# Mutations in a minibinder for the UPF0225 protein NIES30_14105

Target, the bacterial UPF0225 protein NIES30_14105: MGIGATDGCPCGSGESFGGCCQPYLRGKVGAPTAEALMRSRYTAYHQGNIDYLIATHHPTQRYGGQRAAIGQSVAATTWLGLRVIATEAGQVADSKGIVEFIAYYADPRPGQVHERSRFVRQKQRWFYLDGDALPPVEPKRSDPCWCGSGQKYKACHGR

Starting binder, 90 residues: MSKVEKAKENAEEFLKELKKEKFSKDVEKYLKEAIKLAEEMLKKNKIDLMVDIGEKILEAADEAHALGYSEKFYKVVIRYVRKILRVLLF

This is the structural model for those sequences.
């Protein structure tokens, strides 16, 4: 069963799904910034929306078997939360952007994807290009938990 | 490190760990095919073979598990395939 428009958006923005990623995933409007695209791509992984992930991956970076790889990851992975660490450019008027993020998952052990991702805007549409893998970042025990619960890490996923 | 370079690093680790494991003859049949694909990927710098490796190994793991073969094979292989494929996401 999927999430409804009034549910909190999986991307951790603090907004409802319908007010955050859902319009982009439904194709009604393109993500207006690199950060919005990154958040919507995360939510697409969470929801298993493979078509969106391929459509927003820059055509020059697509590869054979990509659909199958995404499908295996979606089937095997529980996406737990997203933290956007930093952005460089990527605003509505820009043509390039960088988003550094950590996406948290379980399969069933905790893990993370830490990446500094590059985005480009072409013909009024943002695309994900590629990125650099960064070392894992262990949350401090007193940090807010990455799941968006509002609890400290030590009292939530760091138990 | 680029995602391609990280995926190659993970594939090399996979090959080393796979060669250390002692599996039954039936499981070894599936592993030989995966090893061949991984070696071809590293030699030809073809990232799309990582997906083929993942699919073949997952199919082999499911078949081995269904035939009652080692839970060890399933866990080890699935862990590395997921690790490799996850680098290619986002």
């Amino acid at each position: 069963m999927g999430i409804g428009a009034t549910d909190g958006c999986p991307c951790g923005s603090g907004e409802s799904f319908g007010g955050c990623c859902q319009p982009y995933l439904r194709g009604k409007v393109g993500a207006p910034t690199a950060e919005a695209l990154m958040r919507s791509r995360y939510t697409a992984y969470h929801q298993g929306n493979i078509d969106y992930l391929i459509a927003t991956h820059h055509p020059t970076q697509r590869y054979g078997g990509q659909r199958a790889a995404i499908g295996q990851s979606v089937a095997a992975t529980t996406w737990l939360g997203l933290r956007v660490i930093a952005t460089e450019a990527g605003q509505v008027a820009d043509s390039k952007g960088i988003v550094e993020f950590i996406a948290y998952y379980a399969d069933p052990r905790p893990g993370q994807v830490h990446e500094r991702s590059r985005f480009v805007r072409q013909k009024q549409r943002w695309f994900y290009l590629d990125g650099d893998a960064l070392p894992p970042v262990e949350p401090k025990r007193s940090d807010p938990c990455w799941c968006g619960s509002g609890q400290k890490y030590k009292a939530c996923h760091g138990r | 490190m680029s995602k391609v370079e990280k995926a190659k690093e993970n594939a090399e680790e996979f090959l080393k760990e796979l060669k250390k494991e002692k599996f039954s003859k039936d499981v070894e049949k599936y592993l030989k095919e995966a090893i061949k694909l991984a070696e071809e990927m590293l030699k030809k710098n073809k990232i799309d073979l990582m997906v083929d490796i993942g699919e073949k190994i997952l199919e082999a793991a499911d078949e081995a598990h269904a035939l009652g073969y080692s839970e060890k094979f399933y866990k080890v292989v699935i862990r590395y395939v997921r690790k490799i494929l996850r680098v290619l996401l986002f």

The site includes a largely aromatic pocket, lined by target Met38, Tyr42, Tyr45, Trp79, Phe101, Ala103 and Val113, and a neighbouring helix bearing Ala68, Ala69, Gln72 and Ala76. The binder approaches with helices 3 and 4, while its N-terminus meets the strand at target Ala133. All structures and outcomes are computed, and none has been checked experimentally. Each round mutates the parent sequence, the best design up to that point.

## Round 1: tyrosine in place of Arg79

Arg79, on binder helix 4, has no stable contact with the target. Tyrosine here is predicted to be neutral, and the parent sequence stands. The ring rests against target Arg109, apparently adding little.

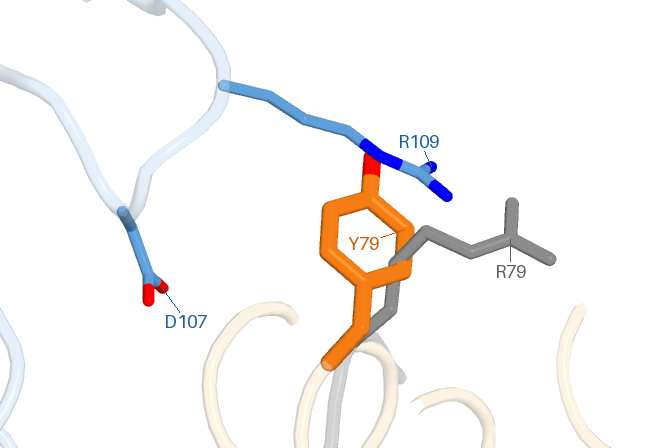
Tyrosine (new, orange) in place of binder Arg79 (old, gray), with target Asp107 and Arg109 (blue). In every panel, a dashed line is a polar contact in that particular model; the text goes by what most predictions agree on, which may be fewer bonds.

## Round 2: leucine in place of Glu55

Glu55, on binder helix 3, only grazes target Ala68 and Gln72. The leucine variant ranks higher and becomes the parent sequence. Leu55 lies against target Ala68 and Ala69, whose methyl groups probably suit a hydrocarbon better than a carboxylate. Nearby contacts shift: binder Leu89 gains a backbone hydrogen bond to target Tyr45, while binder Leu85 leaves target Gln72.

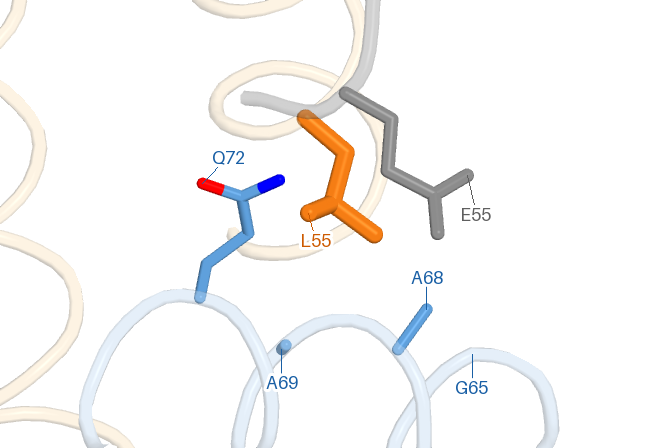
Leucine in place of binder Glu55, with target Ala68, Ala69 and Gln72.

## Round 3: isoleucine in place of Arg82, arginine in place of Leu89

On binder helix 4, Arg82 touches target Ala76 and forms a salt bridge with Asp107, while Leu89 covers target Ala69 and Ile70. Predicted affinity falls with the two mutations, which are dropped. Ile82 meets target Gln72 and Ala76. Arg89 keeps the backbone hydrogen bond but turns toward target Tyr63. Uncovering the nonpolar patch may be the cost, though this round does not separate the mutations.

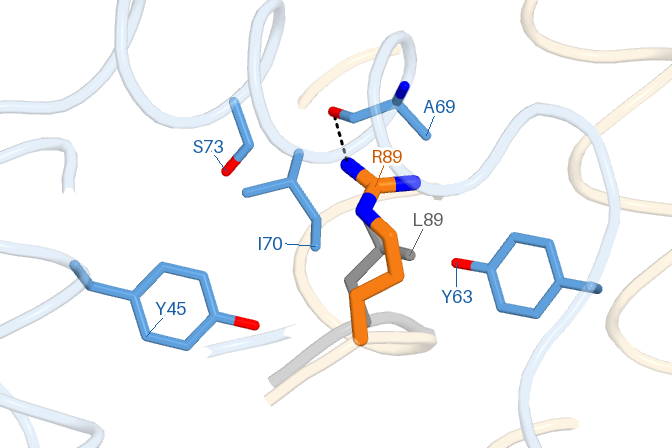
Arginine in place of binder Leu89, with target Tyr45, Tyr63, Ala69 and Ile70.

## Round 4: tyrosine in place of Arg82, leucine in place of Phe90

Binder Arg82 pairs with target Asp107, and the binder's terminal Phe90 fills the aromatic pocket. This combination is predicted to be deleterious and is discarded. Tyr82 lies along target Gln72, Ser73 and Ala76, while Leu90 stays in the pocket without reaching target Met38, Tyr42 or Ala103. An underfilled pocket is a plausible cause, but the tyrosine could also contribute.

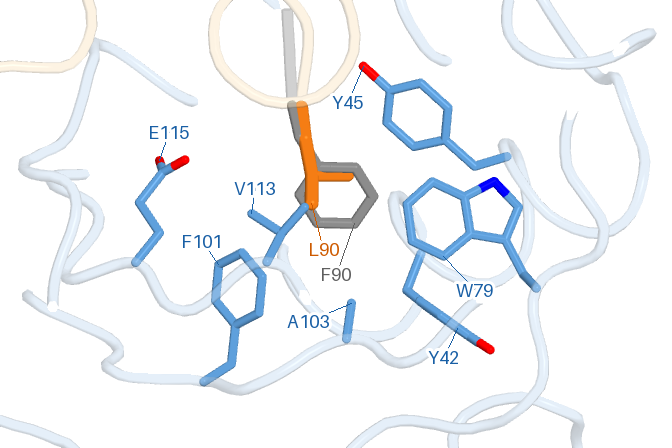
Leucine in place of binder Phe90, with target Tyr42, Tyr45, Trp79 and Phe101.

## Round 5: glutamate in place of Lys3, proline in place of Leu55

Lys3, on binder helix 1, makes a salt bridge with target Glu115 and a hydrogen bond to Tyr128; binder Leu55 covers the target's alanine pair. The double mutant ranks far lower and is rejected. Its placement is too uncertain for contacts to be read. Glutamate might repel target Glu115, and proline might disrupt binder helix 3.

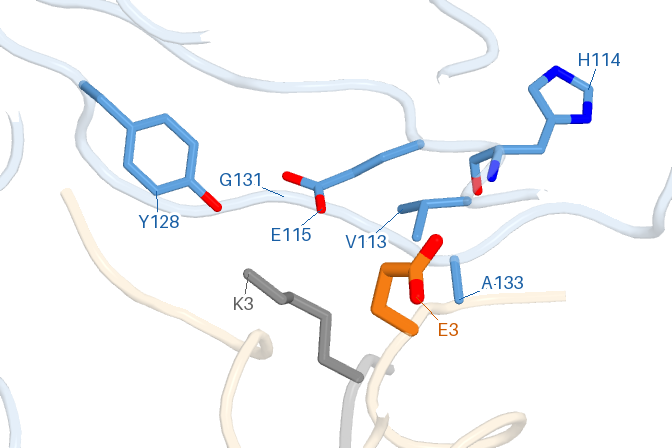
Glutamate in place of binder Lys3, overlaid on the parent's pose, with target Glu115 and Tyr128.

## Round 6: arginine in place of Ile78, tyrosine in place of Arg79

On binder helix 4, Ile78 has no lasting target contact, and Arg79 now sits against the similarly charged target Arg109. The pair of mutations is predicted to be advantageous, and both are carried forward. Arg78 brushes target Ala76, and Tyr79 leans on target Arg109. Relief of charge repulsion may help, but tyrosine alone is neutral in the starting binder, so neither mutation can take sole credit.

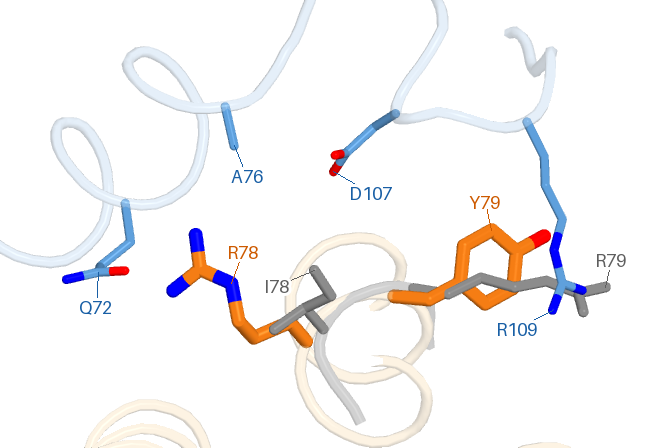
Arginine and tyrosine in place of binder Ile78 and Arg79, with target Gln72, Ala76, Asp107 and Arg109.

## Round 7: lysine in place of Asp48

Asp48, on binder helix 3, rests on target Tyr63. The charge reversal is predicted to be tolerated, but is not retained. Lysine touches the same ring, suggesting that charge matters little here.

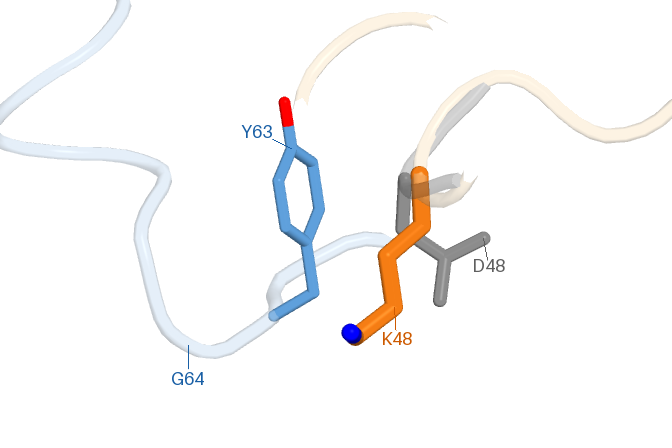
Lysine in place of binder Asp48, with target Tyr63 and Gly64.

## Round 8: alanine in place of Lys83

Lys83, on binder helix 4, has only marginal contact with target Tyr105. With alanine, predicted affinity holds about level, and the parent sequence stays. Ala83 is similarly peripheral. Binder Arg82 gains hydrogen bonds to the target while binder Arg86 and Leu89 lose some, changes that may offset each other.

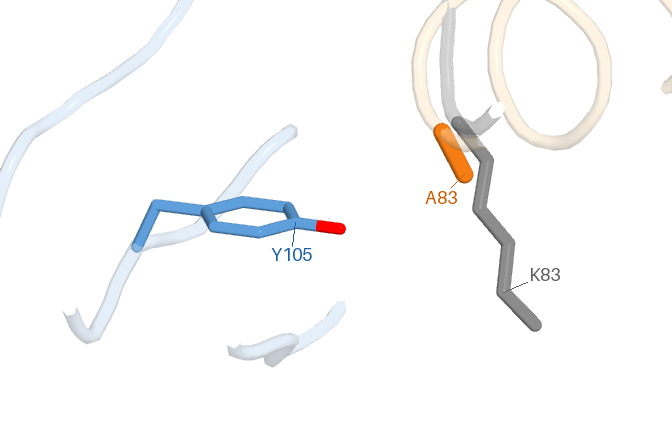
Alanine in place of binder Lys83, with target Tyr105.

## Round 9: leucine in place of Val51, glutamate in place of Tyr80

Val51, on binder helix 3, contacts target Tyr63; Tyr80, on helix 4, skims target Arg109. Together the mutations are predicted to be neutral, and neither is kept. Leu51 additionally reaches target Ala69, and Glu80 forms a salt bridge with target Arg109. These contacts bring no evident gain, perhaps partly because water competes with surface ion pairs.

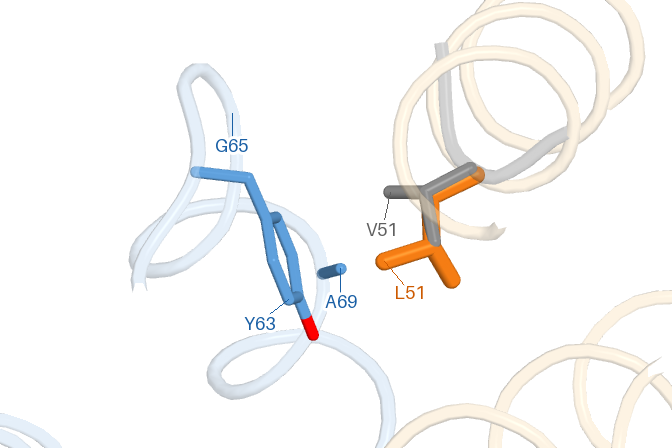
Leucine in place of binder Val51, with target Tyr63, Gly65 and Ala69.

## Round 10: tryptophan in place of Leu89

Binder Leu89 sits on target Ala69 and Ile70, its backbone bonded to target Tyr45. Tryptophan is predicted to be damaging, so leucine remains. The indole preserves those contacts and also presses on target Tyr45 and Ser73. The contacts do not explain the decline, although the ring may be too bulky.

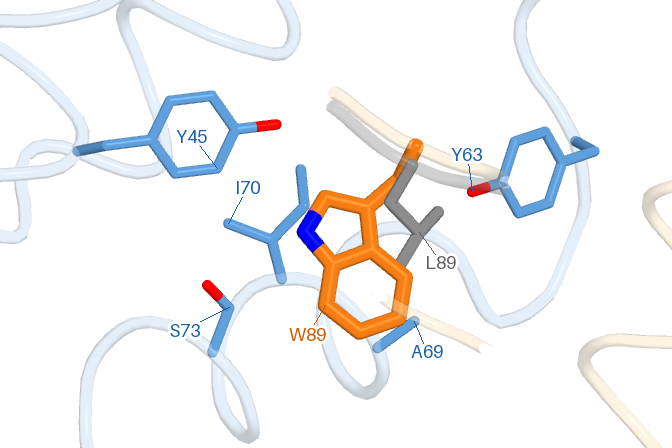
Tryptophan in place of binder Leu89, with target Tyr45, Ala69, Ile70 and Ser73.

## Round 11: phenylalanine in place of Lys6, histidine in place of Arg86

Lys6, on binder helix 1, touches target Ala133. Arg86, on helix 4, lies against target Trp79, hydrogen-bonds to Thr77 and Tyr105, and pairs with Asp107. The variant ranks about level with the parent sequence and is set aside. Phe6 still touches target Ala133, and His86 hydrogen-bonds to target Ser73 and Thr77 while staying against the aromatic rings. Binder Arg78 takes over the salt bridge, which may compensate.

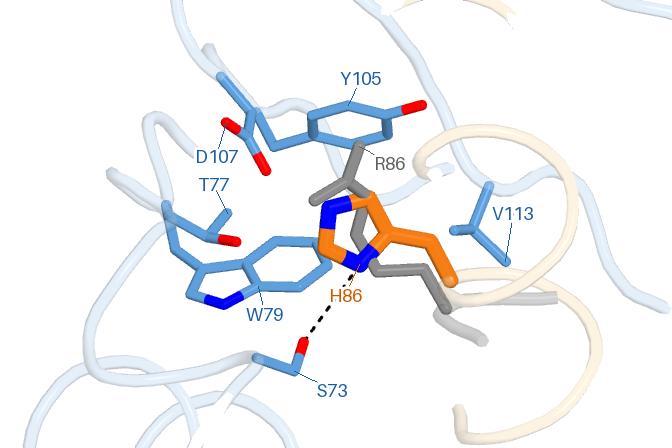
Histidine in place of binder Arg86, with target Ser73, Thr77, Trp79, Tyr105 and Asp107.

## Round 12: glutamate in place of Arg82, lysine in place of Leu89

Binder Arg82 bridges to target Asp107, and binder Leu89 shields target Ala69 and Ile70. Predicted affinity falls sharply, and both mutations are discarded. Glu82 touches target Gln72 and Ala76 without the salt bridge. Lys89 retains leucine's contacts and hydrogen-bonds to target Ser73, while binder Phe90 loses target Met38. An acid near target Asp107, a charge on the nonpolar patch, or both could be responsible.

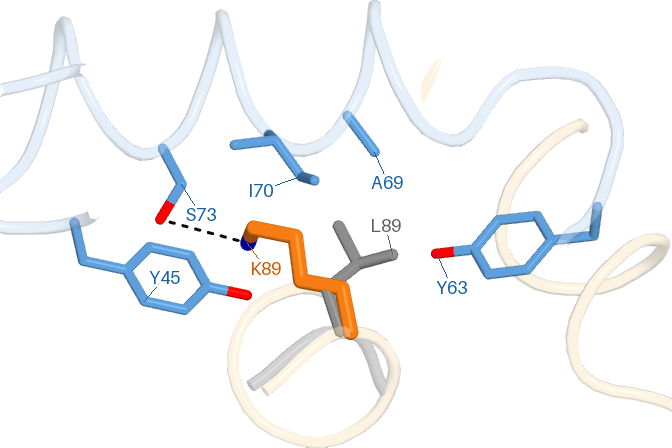
Lysine in place of binder Leu89, with target Tyr45, Ala69, Ile70 and Ser73.

## Round 13: isoleucine in place of Arg82

Binder Arg82, which contacts target Ala76 and Asp107, now changes alone. Isoleucine is predicted to be strongly beneficial and enters the parent sequence. It gives up the salt bridge and settles against target Gln72, Ser73 and Ala76. Binder Arg78 gains a hydrogen bond to target Gln72, binder Tyr79 reaches target Asp107, and binder Phe90 regains target Tyr42, lost in round 6.

A compact nonpolar side chain probably fits the target helix more closely. The result also implicates Arg89 in the decline of round 3, although the parent sequences differ.

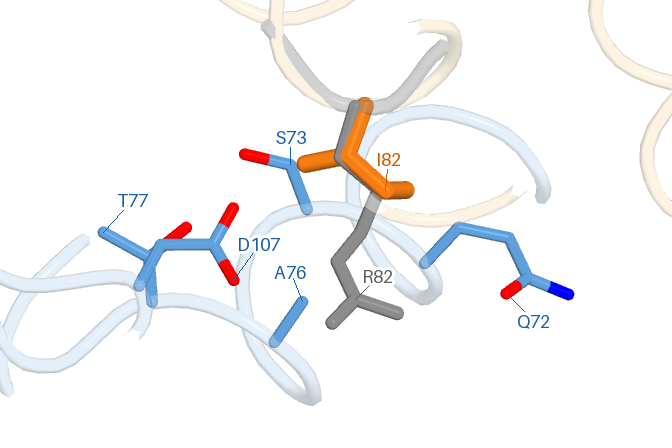
Isoleucine in place of binder Arg82, with target Gln72, Ser73, Ala76 and Asp107.

## Round 14: lysine in place of Arg78

Binder Arg78 hydrogen-bonds to target Gln72. Lysine leaves the ranking essentially unchanged, and arginine stays. The new side chain makes the same bond, so either long, positive donor appears to serve.

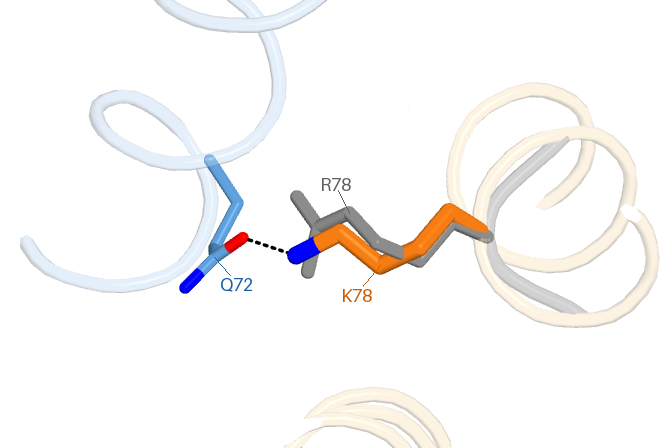
Lysine in place of binder Arg78, with target Gln72.

## Round 15: tyrosine in place of Asp48, valine in place of Leu89

Binder Asp48 touches target Tyr63, and binder Leu89 covers target Ala69 and Ile70. The two mutations are predicted to be tolerated, without displacing the parent sequence. Both new residues keep their predecessors' contacts, although binder Phe90 loses target Tyr42. Valine seems to supply enough aliphatic surface for the patch.

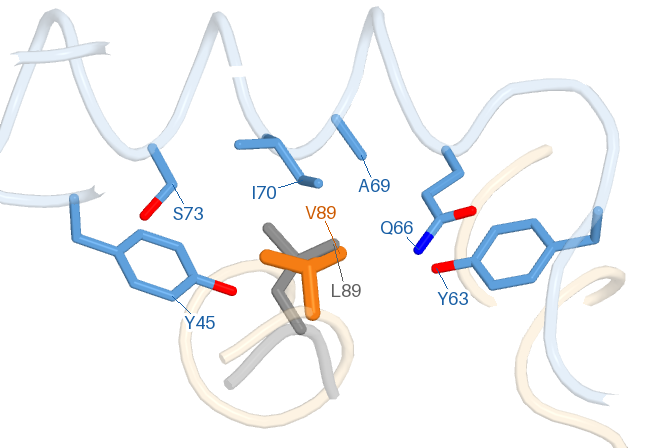
Valine in place of binder Leu89, with target Tyr45, Ala69 and Ile70.

## The final design and what the predictions favor

The best design is that of round 13, which ranks far higher than the start. It carries leucine in place of Glu55, arginine in place of Ile78, tyrosine in place of Arg79 and isoleucine in place of Arg82, and its interface is predicted with confidence.

Final binder: MSKVEKAKENAEEFLKELKKEKFSKDVEKYLKEAIKLAEEMLKKNKIDLMVDIGLKILEAADEAHALGYSEKFYKVVRYYVIKILRVLLF

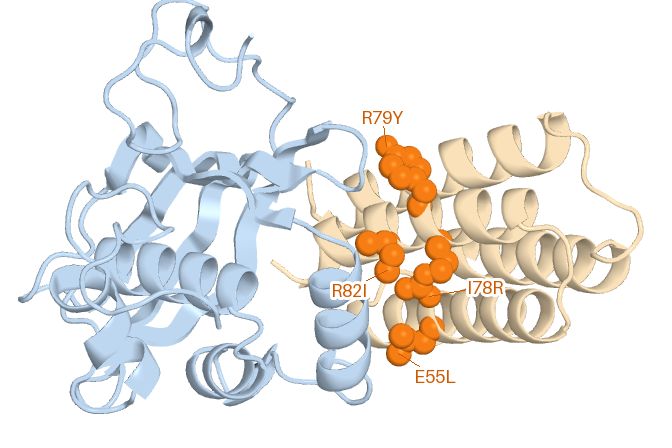
The final complex, with the target pale blue, the binder pale orange and the side chains that differ from the start as orange spheres.

The predictions favor aliphatic binder side chains along the target helix: leucine at 55 against target Ala68 and Ala69, isoleucine at 82 against target Gln72, Ser73 and Ala76, and leucine or valine at 89 over target Ala69 and Ile70. On evidence from paired mutations, they also favor keeping binder Phe90 in the aromatic pocket and binder Lys3 beside target Glu115, and combining arginine or lysine at 78 with tyrosine at 79. Binder position 86 accepts arginine or histidine, both able to hydrogen-bond and lie against aromatic rings. Positions 6, 48, 51, 80 and 83 tolerate the replacements tried.

The predictions disfavor tryptophan at binder position 89, and probably a positive charge there. Glutamate at 3 or 82, proline at 55 and leucine at 90 are also best avoided, though each is seen only alongside another mutation.